# Minibinder variants against an XRE family transcriptional regulator

The target was an XRE family transcriptional regulator with a cupin sensor, from Actinomycetes.

Target sequence, possibly one domain of the protein: MVDEVIETAGRQLRLLRQSRGLTLAELAGHTGLSDGYLSSVERGTTSPSLSSLATIAAVLGSDMSVFFPTTTRGHVHVHRAAGEDHLRIAAGSNETYTILSARSVAPNFTGLIEDIGPAAEDTTYSFFGERFLVMLTGAIELQIDTTTYRLGAGQMIHYSAHPNHRLRVVSDHPAQILWVVTPALL

Starting binder sequence: SNKTPAEIRAELLAALMEAAIELKKLLGDKFHIGYMQSAIKKVNNIVQLRFLVAIGKDEVEELKRQQ

Modelled complex:
């Protein structure tokens, strides 16, 4: 995961430098960084410093976000089994998120599984973006602003995350929820 | 320890800005903090944010050790 970030940043540096018609030696002269350092960053063999990235971006007439694109276009990633190579995030004593989106494919949204137990305390949230969920097992009540929606397995809802919302499990057993959220988290 | 992805993102953004402010103190005009501030708004990927936080913190510690 970190290696992929380094490699992507290096690829973007090379593309941006080449689009400006600069050799490594010319960029080294403008940034005060060595040819060797810049070459190793471009190849993904050296982790750049934060100040170096800022300097390179400034010299190339851009900001640092160009090195960290939101999209890894043209790549397909197939997951063979749930949980095989997924980031898991504990989000409470009774909540777990399993991130399903591949680092290489999820430009506009993140797919994830939430496992949430019946005794979890509700918390009111407000987020930028949209939520789409499918109930896989169990049942929940989802309150959006002042309206409460009851959802069981197989049911789904799409809503703006901006209004206050809260979720609680109403089944006797844990709920499992497939989420698609925007903006992308990974 | 029990955080939502949105809370994790908010903490990473705060940590990144903290590192950037320290770099500005340590590097002065050599660090263009404005370029970092605009980039922060565009980077939503948690893995990319963790990477930026890590390299920023490492750089701050290295520069402090040189003083």
């Amino acid at each position: 995961m970190v290696d992929e970030v380094i490699e992507t940043a290096g690829r973007q540096l090379r593309l941006l430098r080449q689009s400006r018609g600069l050799t490594l030696a010319e960029l080294a002269g403008h940034t005060g960084l060595s040819d060797g350092y810049l070459s190793s960053v471009e190849r993904g063999t050296t982790s750049p410093s934060l100040s170096s990235l800022a300097t390179i971006a400034a010299v190339l007439g851009s900001d640092m976000s160009v090195f960290f694109p939101t999209t890894t276009r043209g790549h397909v990633h197939v997951h063979r089994a749930a949980g095989e190579d997924h980031l898991r995030i504990a989000a409470g004593s009774n909540e777990t998120y399993t991130i399903l989106s591949a680092r290489s494919v999820a430009p506009n949204f993140t797919g994830l599984i939430e496992d949430i137990g019946p005794a979890a305390e509700d918390t009111t949230y407000s987020f930028f973006g949209e939520r789409f969920l499918v109930m896989l097992t169990g049942a929940i009540e989802l309150q959006i602003d002042t309206t409460t929606y009851r959802l069981g397995a197989g049911q789904m809802i799409h809503y703006s995350a901006h209004p206050n919302h809260r979720l609680r499990v109403v089944s006797d057993h844990p709920a499992q929820i497939l989420w698609v959220v925007t903006p992308a988290l990974l | 320890s029990n955080k939502t992805p949105a809370e994790i993102r908010a903490e990473l953004l705060a940590a990144l800005m903290e590192a950037a402010i320290e770099l500005k103190k340590l590097l002065g005009d050599k660090f263009h903090i404005g370029y970092m501030q605009s980039a922060i708004k565009k980077v939503n990927n948690i893995v990319q944010l963790r990477f930026l936080v890590a390299i920023g913190k490492d750089e701050v510690e290295e520069l402090k050790r040189q003083q």

All structures and outcomes here came from computed predictions, not from measurements.

1. L23F enlarged Leu23 in the binder's first helix, which rested against target Leu50. The mutation was predicted to be deleterious, so the starting design remained the reference, the best design so far. The variant could not be placed reliably on the target, perhaps because a rigid ring fitted poorly where leucine had sat.

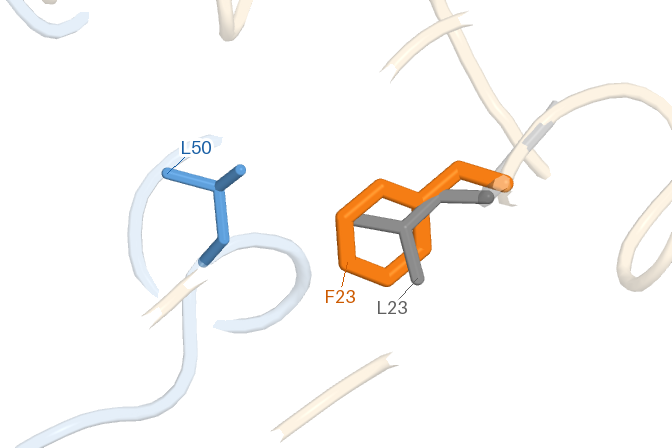
L23F overlaid on the reference pose near target Leu50, with the old side chain gray, the new one orange and the target blue. These views use one predicted model apiece and draw its polar contacts as dashes; the discussion ignores those that don't recur across predictions.

2. E7Y replaced Glu7 in the binder's first helix, which only grazed target Tyr125. The modelled interaction got stronger, and this variant became the reference. In a shifted pose, the new tyrosine lay against target Thr124 and hydrogen-bonded to the backbone of Tyr125. Its ring probably offered a broader packing surface than the charged glutamate had.

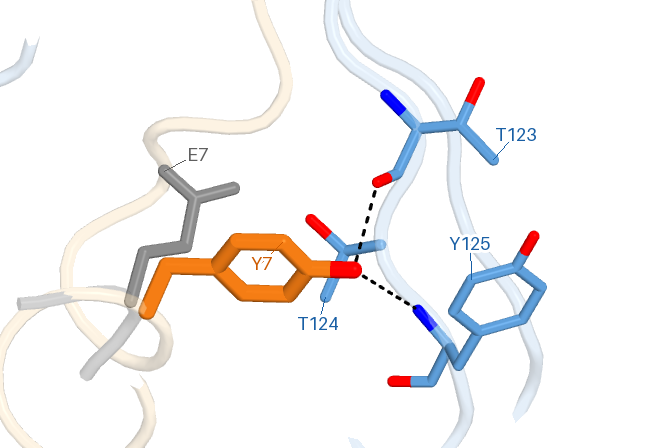
E7Y beside target Thr123, Thr124 and Tyr125, with the earlier binder overlaid on the new pose.

3. V47Q put an amide in place of Val47, which contacted target Met1 from the binder's third helix. This was predicted to be damaging and was not kept. Glutamine still reached Met1, but the pose moved: binder Tyr35 lost target Ala57, while binder Ala39 gained target Asp63. A polar side chain may have been a poor match for the largely nonpolar surroundings.

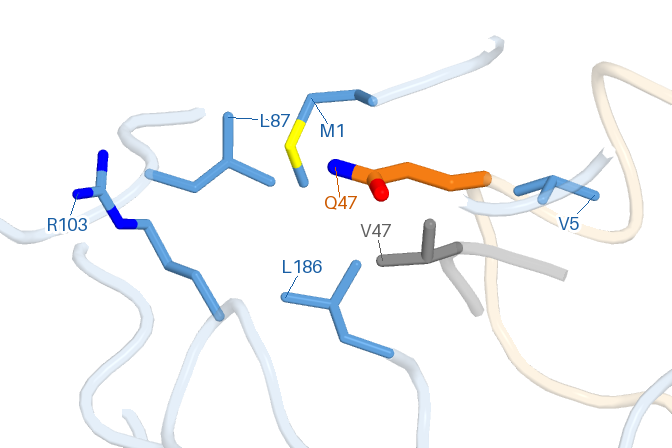
V47Q among target Met1, Val5, Leu87, Arg103 and Leu186.

4. L16F changed Leu16 in the binder's first helix, a residue in marginal contact with target Leu50. The modelled interaction got much weaker, and leucine stayed. No dependable pose emerged to explain this, although the extra bulk may have disturbed the packing of the binder's own helices.

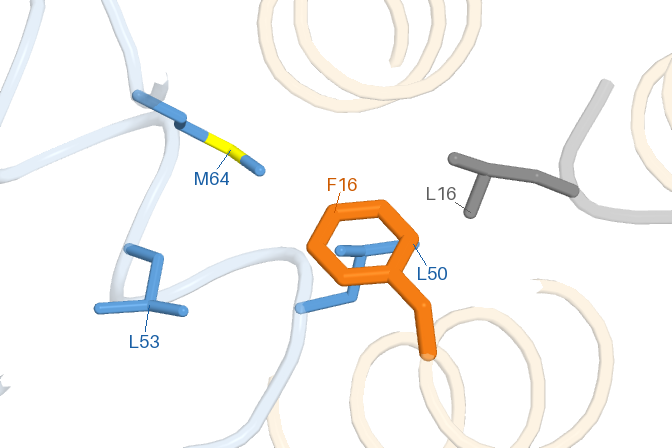
L16F overlaid on the reference pose near target Leu50, Leu53 and Met64.

5. A39H introduced a ring at Ala39 in the binder's second helix, which sat against target Met64 and Ser65. It was predicted to be strongly deleterious and was dropped. The binder's placement became uncertain, plausibly because a space suited to a methyl group could not hold histidine.

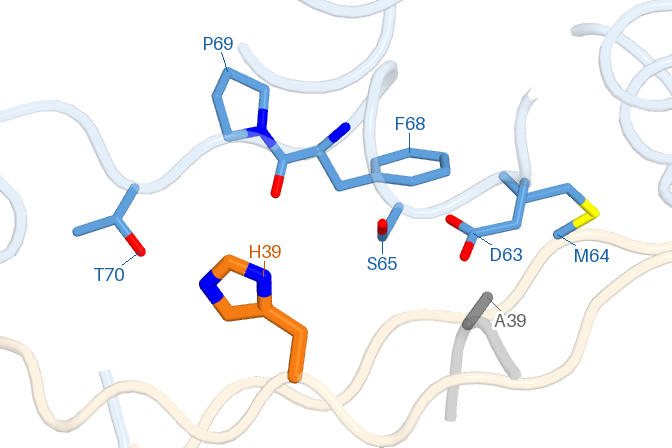
A39H overlaid on the reference pose near target Asp63, Met64, Ser65 and Phe68.

6. Y7M exchanged binder Tyr7, with its contact to target Thr124 and hydrogen bond to the Tyr125 backbone, for methionine. The modelled interaction weakened, so tyrosine was retained. The pose shifted and methionine met target Tyr125 and Phe127, but the hydrogen bond was gone. A flexible chain apparently could not replace tyrosine's combination of ring and hydroxyl.

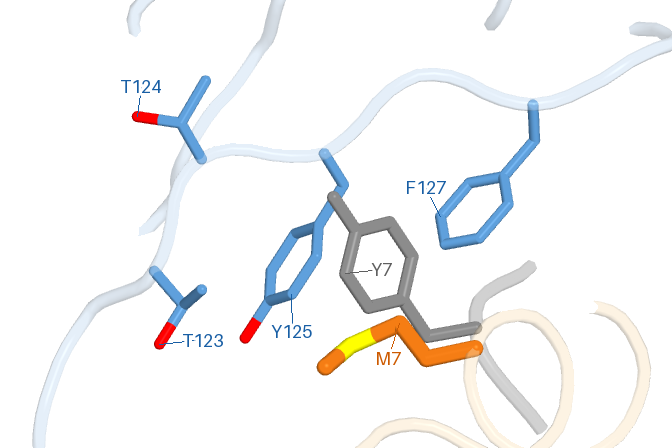
Y7M beside target Thr123, Thr124, Tyr125 and Phe127.

7. A6K lengthened Ala6, which touched target Phe127 from the binder's first helix. The mutation was predicted to be neutral, leaving the reference unchanged. Lysine kept that contact in an altered pose, and binder Tyr7 also reached Phe127. The site seemed to have room for a long, charged side chain without rewarding it.

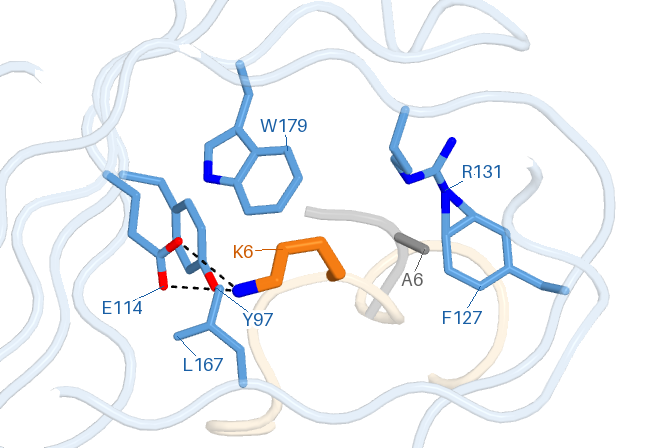
A6K near target Tyr97, Glu114, Phe127 and Trp179.

8. N2T altered Asn2 in the binder's N-terminal loop, which brushed target Glu121, Asp122 and Thr123. It was predicted to be tolerated, with no clear gain, and was not adopted. Threonine contacted target Ile116 and Leu167 and hydrogen-bonded to the Glu121 backbone, while binder Ala39 gained target Asp63. The contacts did not explain why these additions brought no advantage.

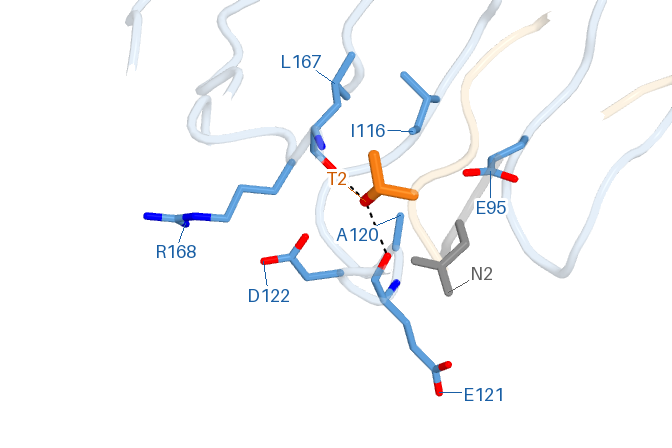
N2T near target Ile116, Glu121, Asp122 and Leu167.

9. V47T swapped a methyl group for a hydroxyl on binder Val47, the neighbour of target Met1. The modelled interaction got weaker, and valine stayed. Threonine made only a glancing contact with target Val5, and binder Tyr35 lost target Ala57. Because valine and threonine are so close in shape, polarity was the likely cost, as with glutamine.

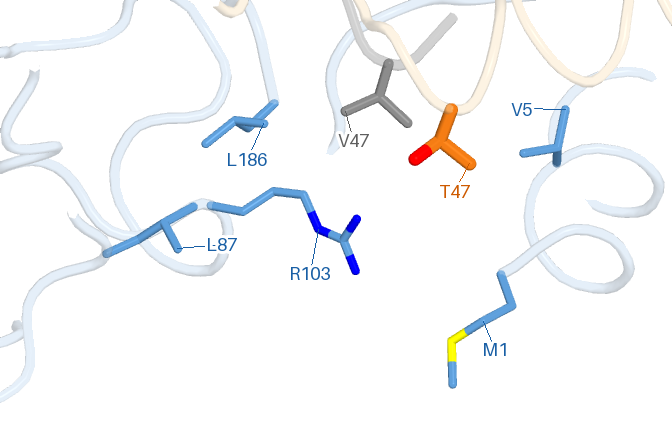
V47T among target Met1, Val5, Leu87, Arg103 and Leu186.

10. F51A removed the ring of Phe51 in the binder's third helix, which nestled among target Val2, Val5, Ile6, Pro48 and Phe68. Predicted to be damaging, it was set aside. Of those partners, alanine kept only Val5. New contacts elsewhere, including a hydrogen bond from binder Gln48 to the target Phe68 backbone, apparently could not make up for the vacated hydrophobic pocket.

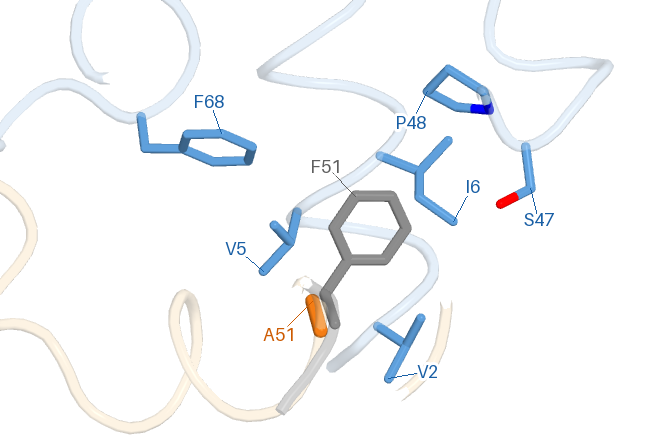
F51A among target Val2, Val5, Ile6, Pro48 and Phe68.

11. N2P placed proline at binder Asn2, the loop residue in light contact with target Glu121, Asp122 and Thr123. The prediction was strongly deleterious, and the reference stood. No reliable pose was found. Since threonine had been tolerated, proline's restricted backbone or missing amide hydrogen was a likelier cause than the loss of asparagine.

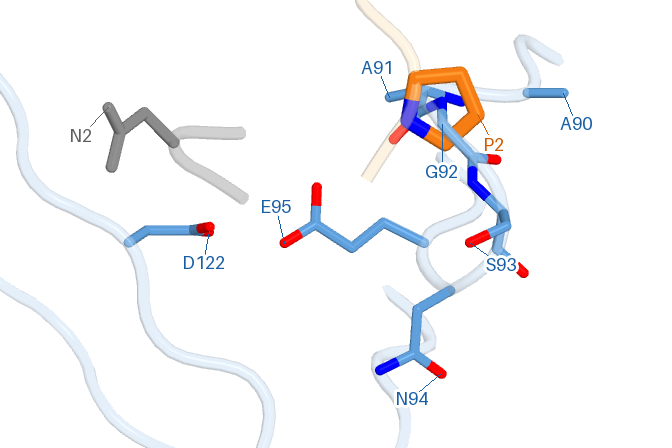
N2P overlaid on the reference pose near target Ala91, Gly92, Glu95 and Asp122.

12. M36V shortened Met36 in the binder's second helix, which lay against target Leu50 and Met64. The modelled interaction got much stronger, and M36V joined E7Y in the reference. Valine kept only Leu50. Binder Tyr35 gained target Ala54 and lost Ser62, while binder Val47 parted from target Met1. The contacts alone did not explain so large a gain, but a compact side chain may have let the helix settle better against the target.

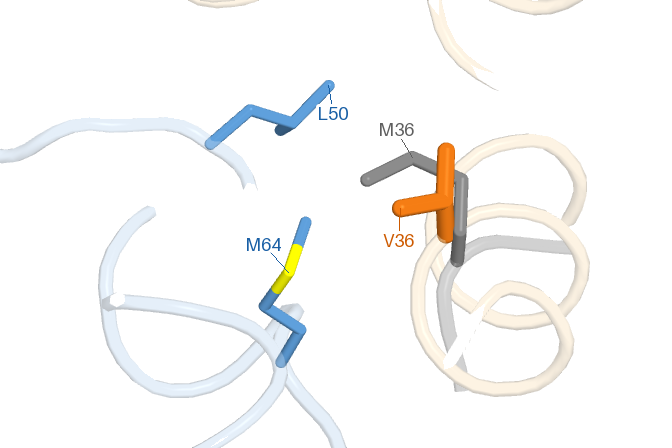
M36V beside target Leu50 and Met64.

13. P5E put a charge at Pro5, early in the binder's first helix, where it was tucked against target Tyr97, Leu112, Trp179 and Val181. The mutation was predicted to be deleterious and was discarded. Glutamate found no consistent partner, the pose moved, and binder Lys3 lost its contact with target Glu95 and its backbone hydrogen bond to Tyr97. These aromatic and aliphatic strand residues probably suited a small nonpolar ring better than a carboxylate.

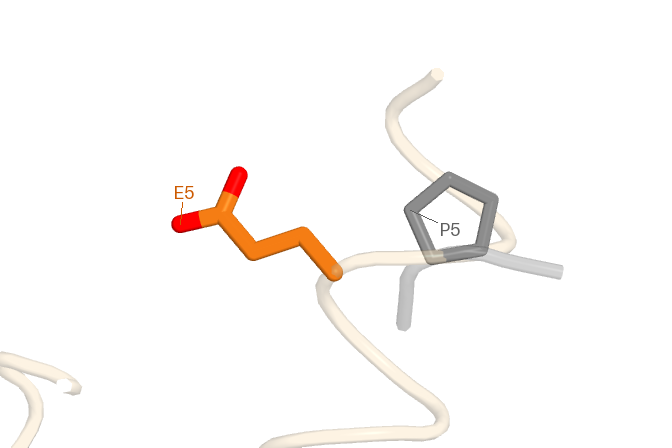
P5E with the earlier binder overlaid on the new pose and no target residue near enough to draw.

14. Y35Q replaced Tyr35 in the binder's second helix, which covered target Ala54, Ala57 and Ala58. This was predicted to be beneficial and was carried into the reference. Glutamine retained Ala54 and Ala57, reached target Met64, and hydrogen-bonded to the backbones of Ser62 and Met64. Binder Val47 also gained target Leu87. The slimmer amide likely helped by satisfying backbone groups while preserving much of the packing.

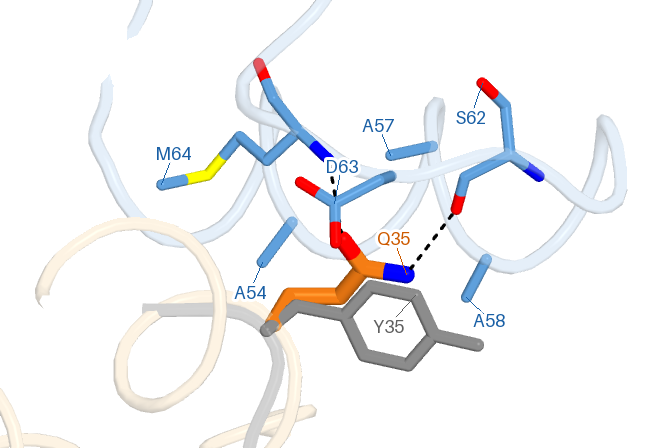
Y35Q near target Ala54, Ala57, Ala58, Ser62 and Met64.

15. V47M extended binder Val47, which by now rested on target Leu87. The predicted effect was neutral, so the reference kept valine. Methionine touched both Leu87 and Met1 of the target, and binder Gln48 picked up target Val5. Together with the glutamine and threonine variants, although those were made on an earlier reference, this suggested that nonpolar character mattered more here than length.

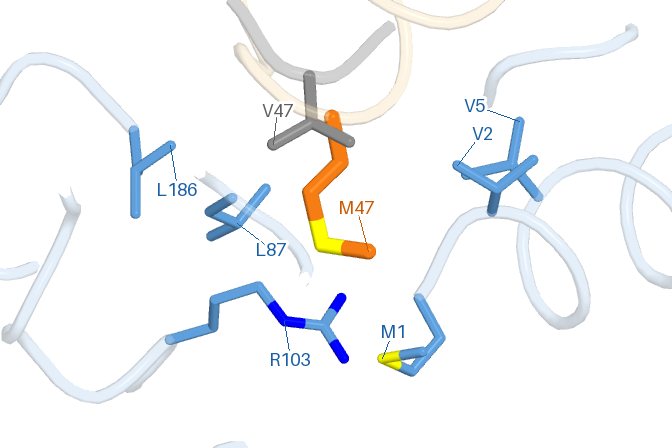
V47M among target Met1, Val2, Val5, Leu87 and Leu186.

16. A54M enlarged Ala54 in the binder's third helix, which had no consistent target contact. The modelled interaction was essentially unchanged, and the mutation was left out. Methionine only skimmed target Val2, while binder Phe51 gained Val2 and binder Val47 lost target Leu87. The position probably lay too near the rim of the interface to contribute much.

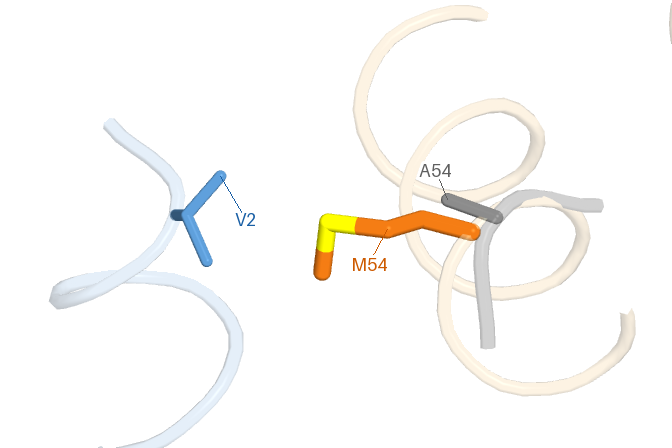
A54M beside target Val2.

The best design overall was variant 14, carrying E7Y, M36V and Y35Q. Its modelled interaction was much stronger than that of the starting design, and its interface was predicted with confidence.

Final binder sequence: SNKTPAYIRAELLAALMEAAIELKKLLGDKFHIGQVQSAIKKVNNIVQLRFLVAIGKDEVEELKRQQ

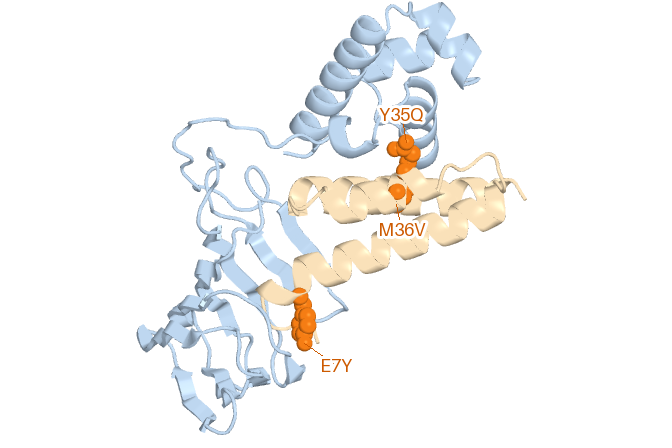
The final complex, with the target pale blue, the binder pale orange and the side chains that differ from the start as orange spheres.

On the target's helical region, the predictions favored closely fitted nonpolar side chains: binder Phe51 against target Val5, Ile6, Pro48 and Phe68, and binder Leu23 and a compact Val36 against target Leu50. Beside these, they favored an amide at binder position 35 that could reach the backbones of target Ser62 and Met64. Around the target's strands and nearby loops, they favored binder Pro5 against target Tyr97 and Trp179, a nonpolar residue at binder position 47 beside target Leu87, and tyrosine at binder position 7. In the final model, that tyrosine lay against target Tyr125 and Phe127 without its earlier hydrogen bond.

Other modelled contacts were never tested by mutation, including the salt bridge from binder Lys42 to target Asp63, the packing of binder Ile46 against target Ile89, Ile99 and Leu185, and the hydrogen bonds from binder Glu59 to target Ser51 and the Leu50 backbone.

In the binder, the predictions disfavored phenylalanine at positions 16 and 23, histidine at 39, proline at 2, glutamate at 5, polar residues at 47, and loss of the ring at 7 or 51. Longer side chains at 6 and 54 were tolerated but brought no predicted benefit.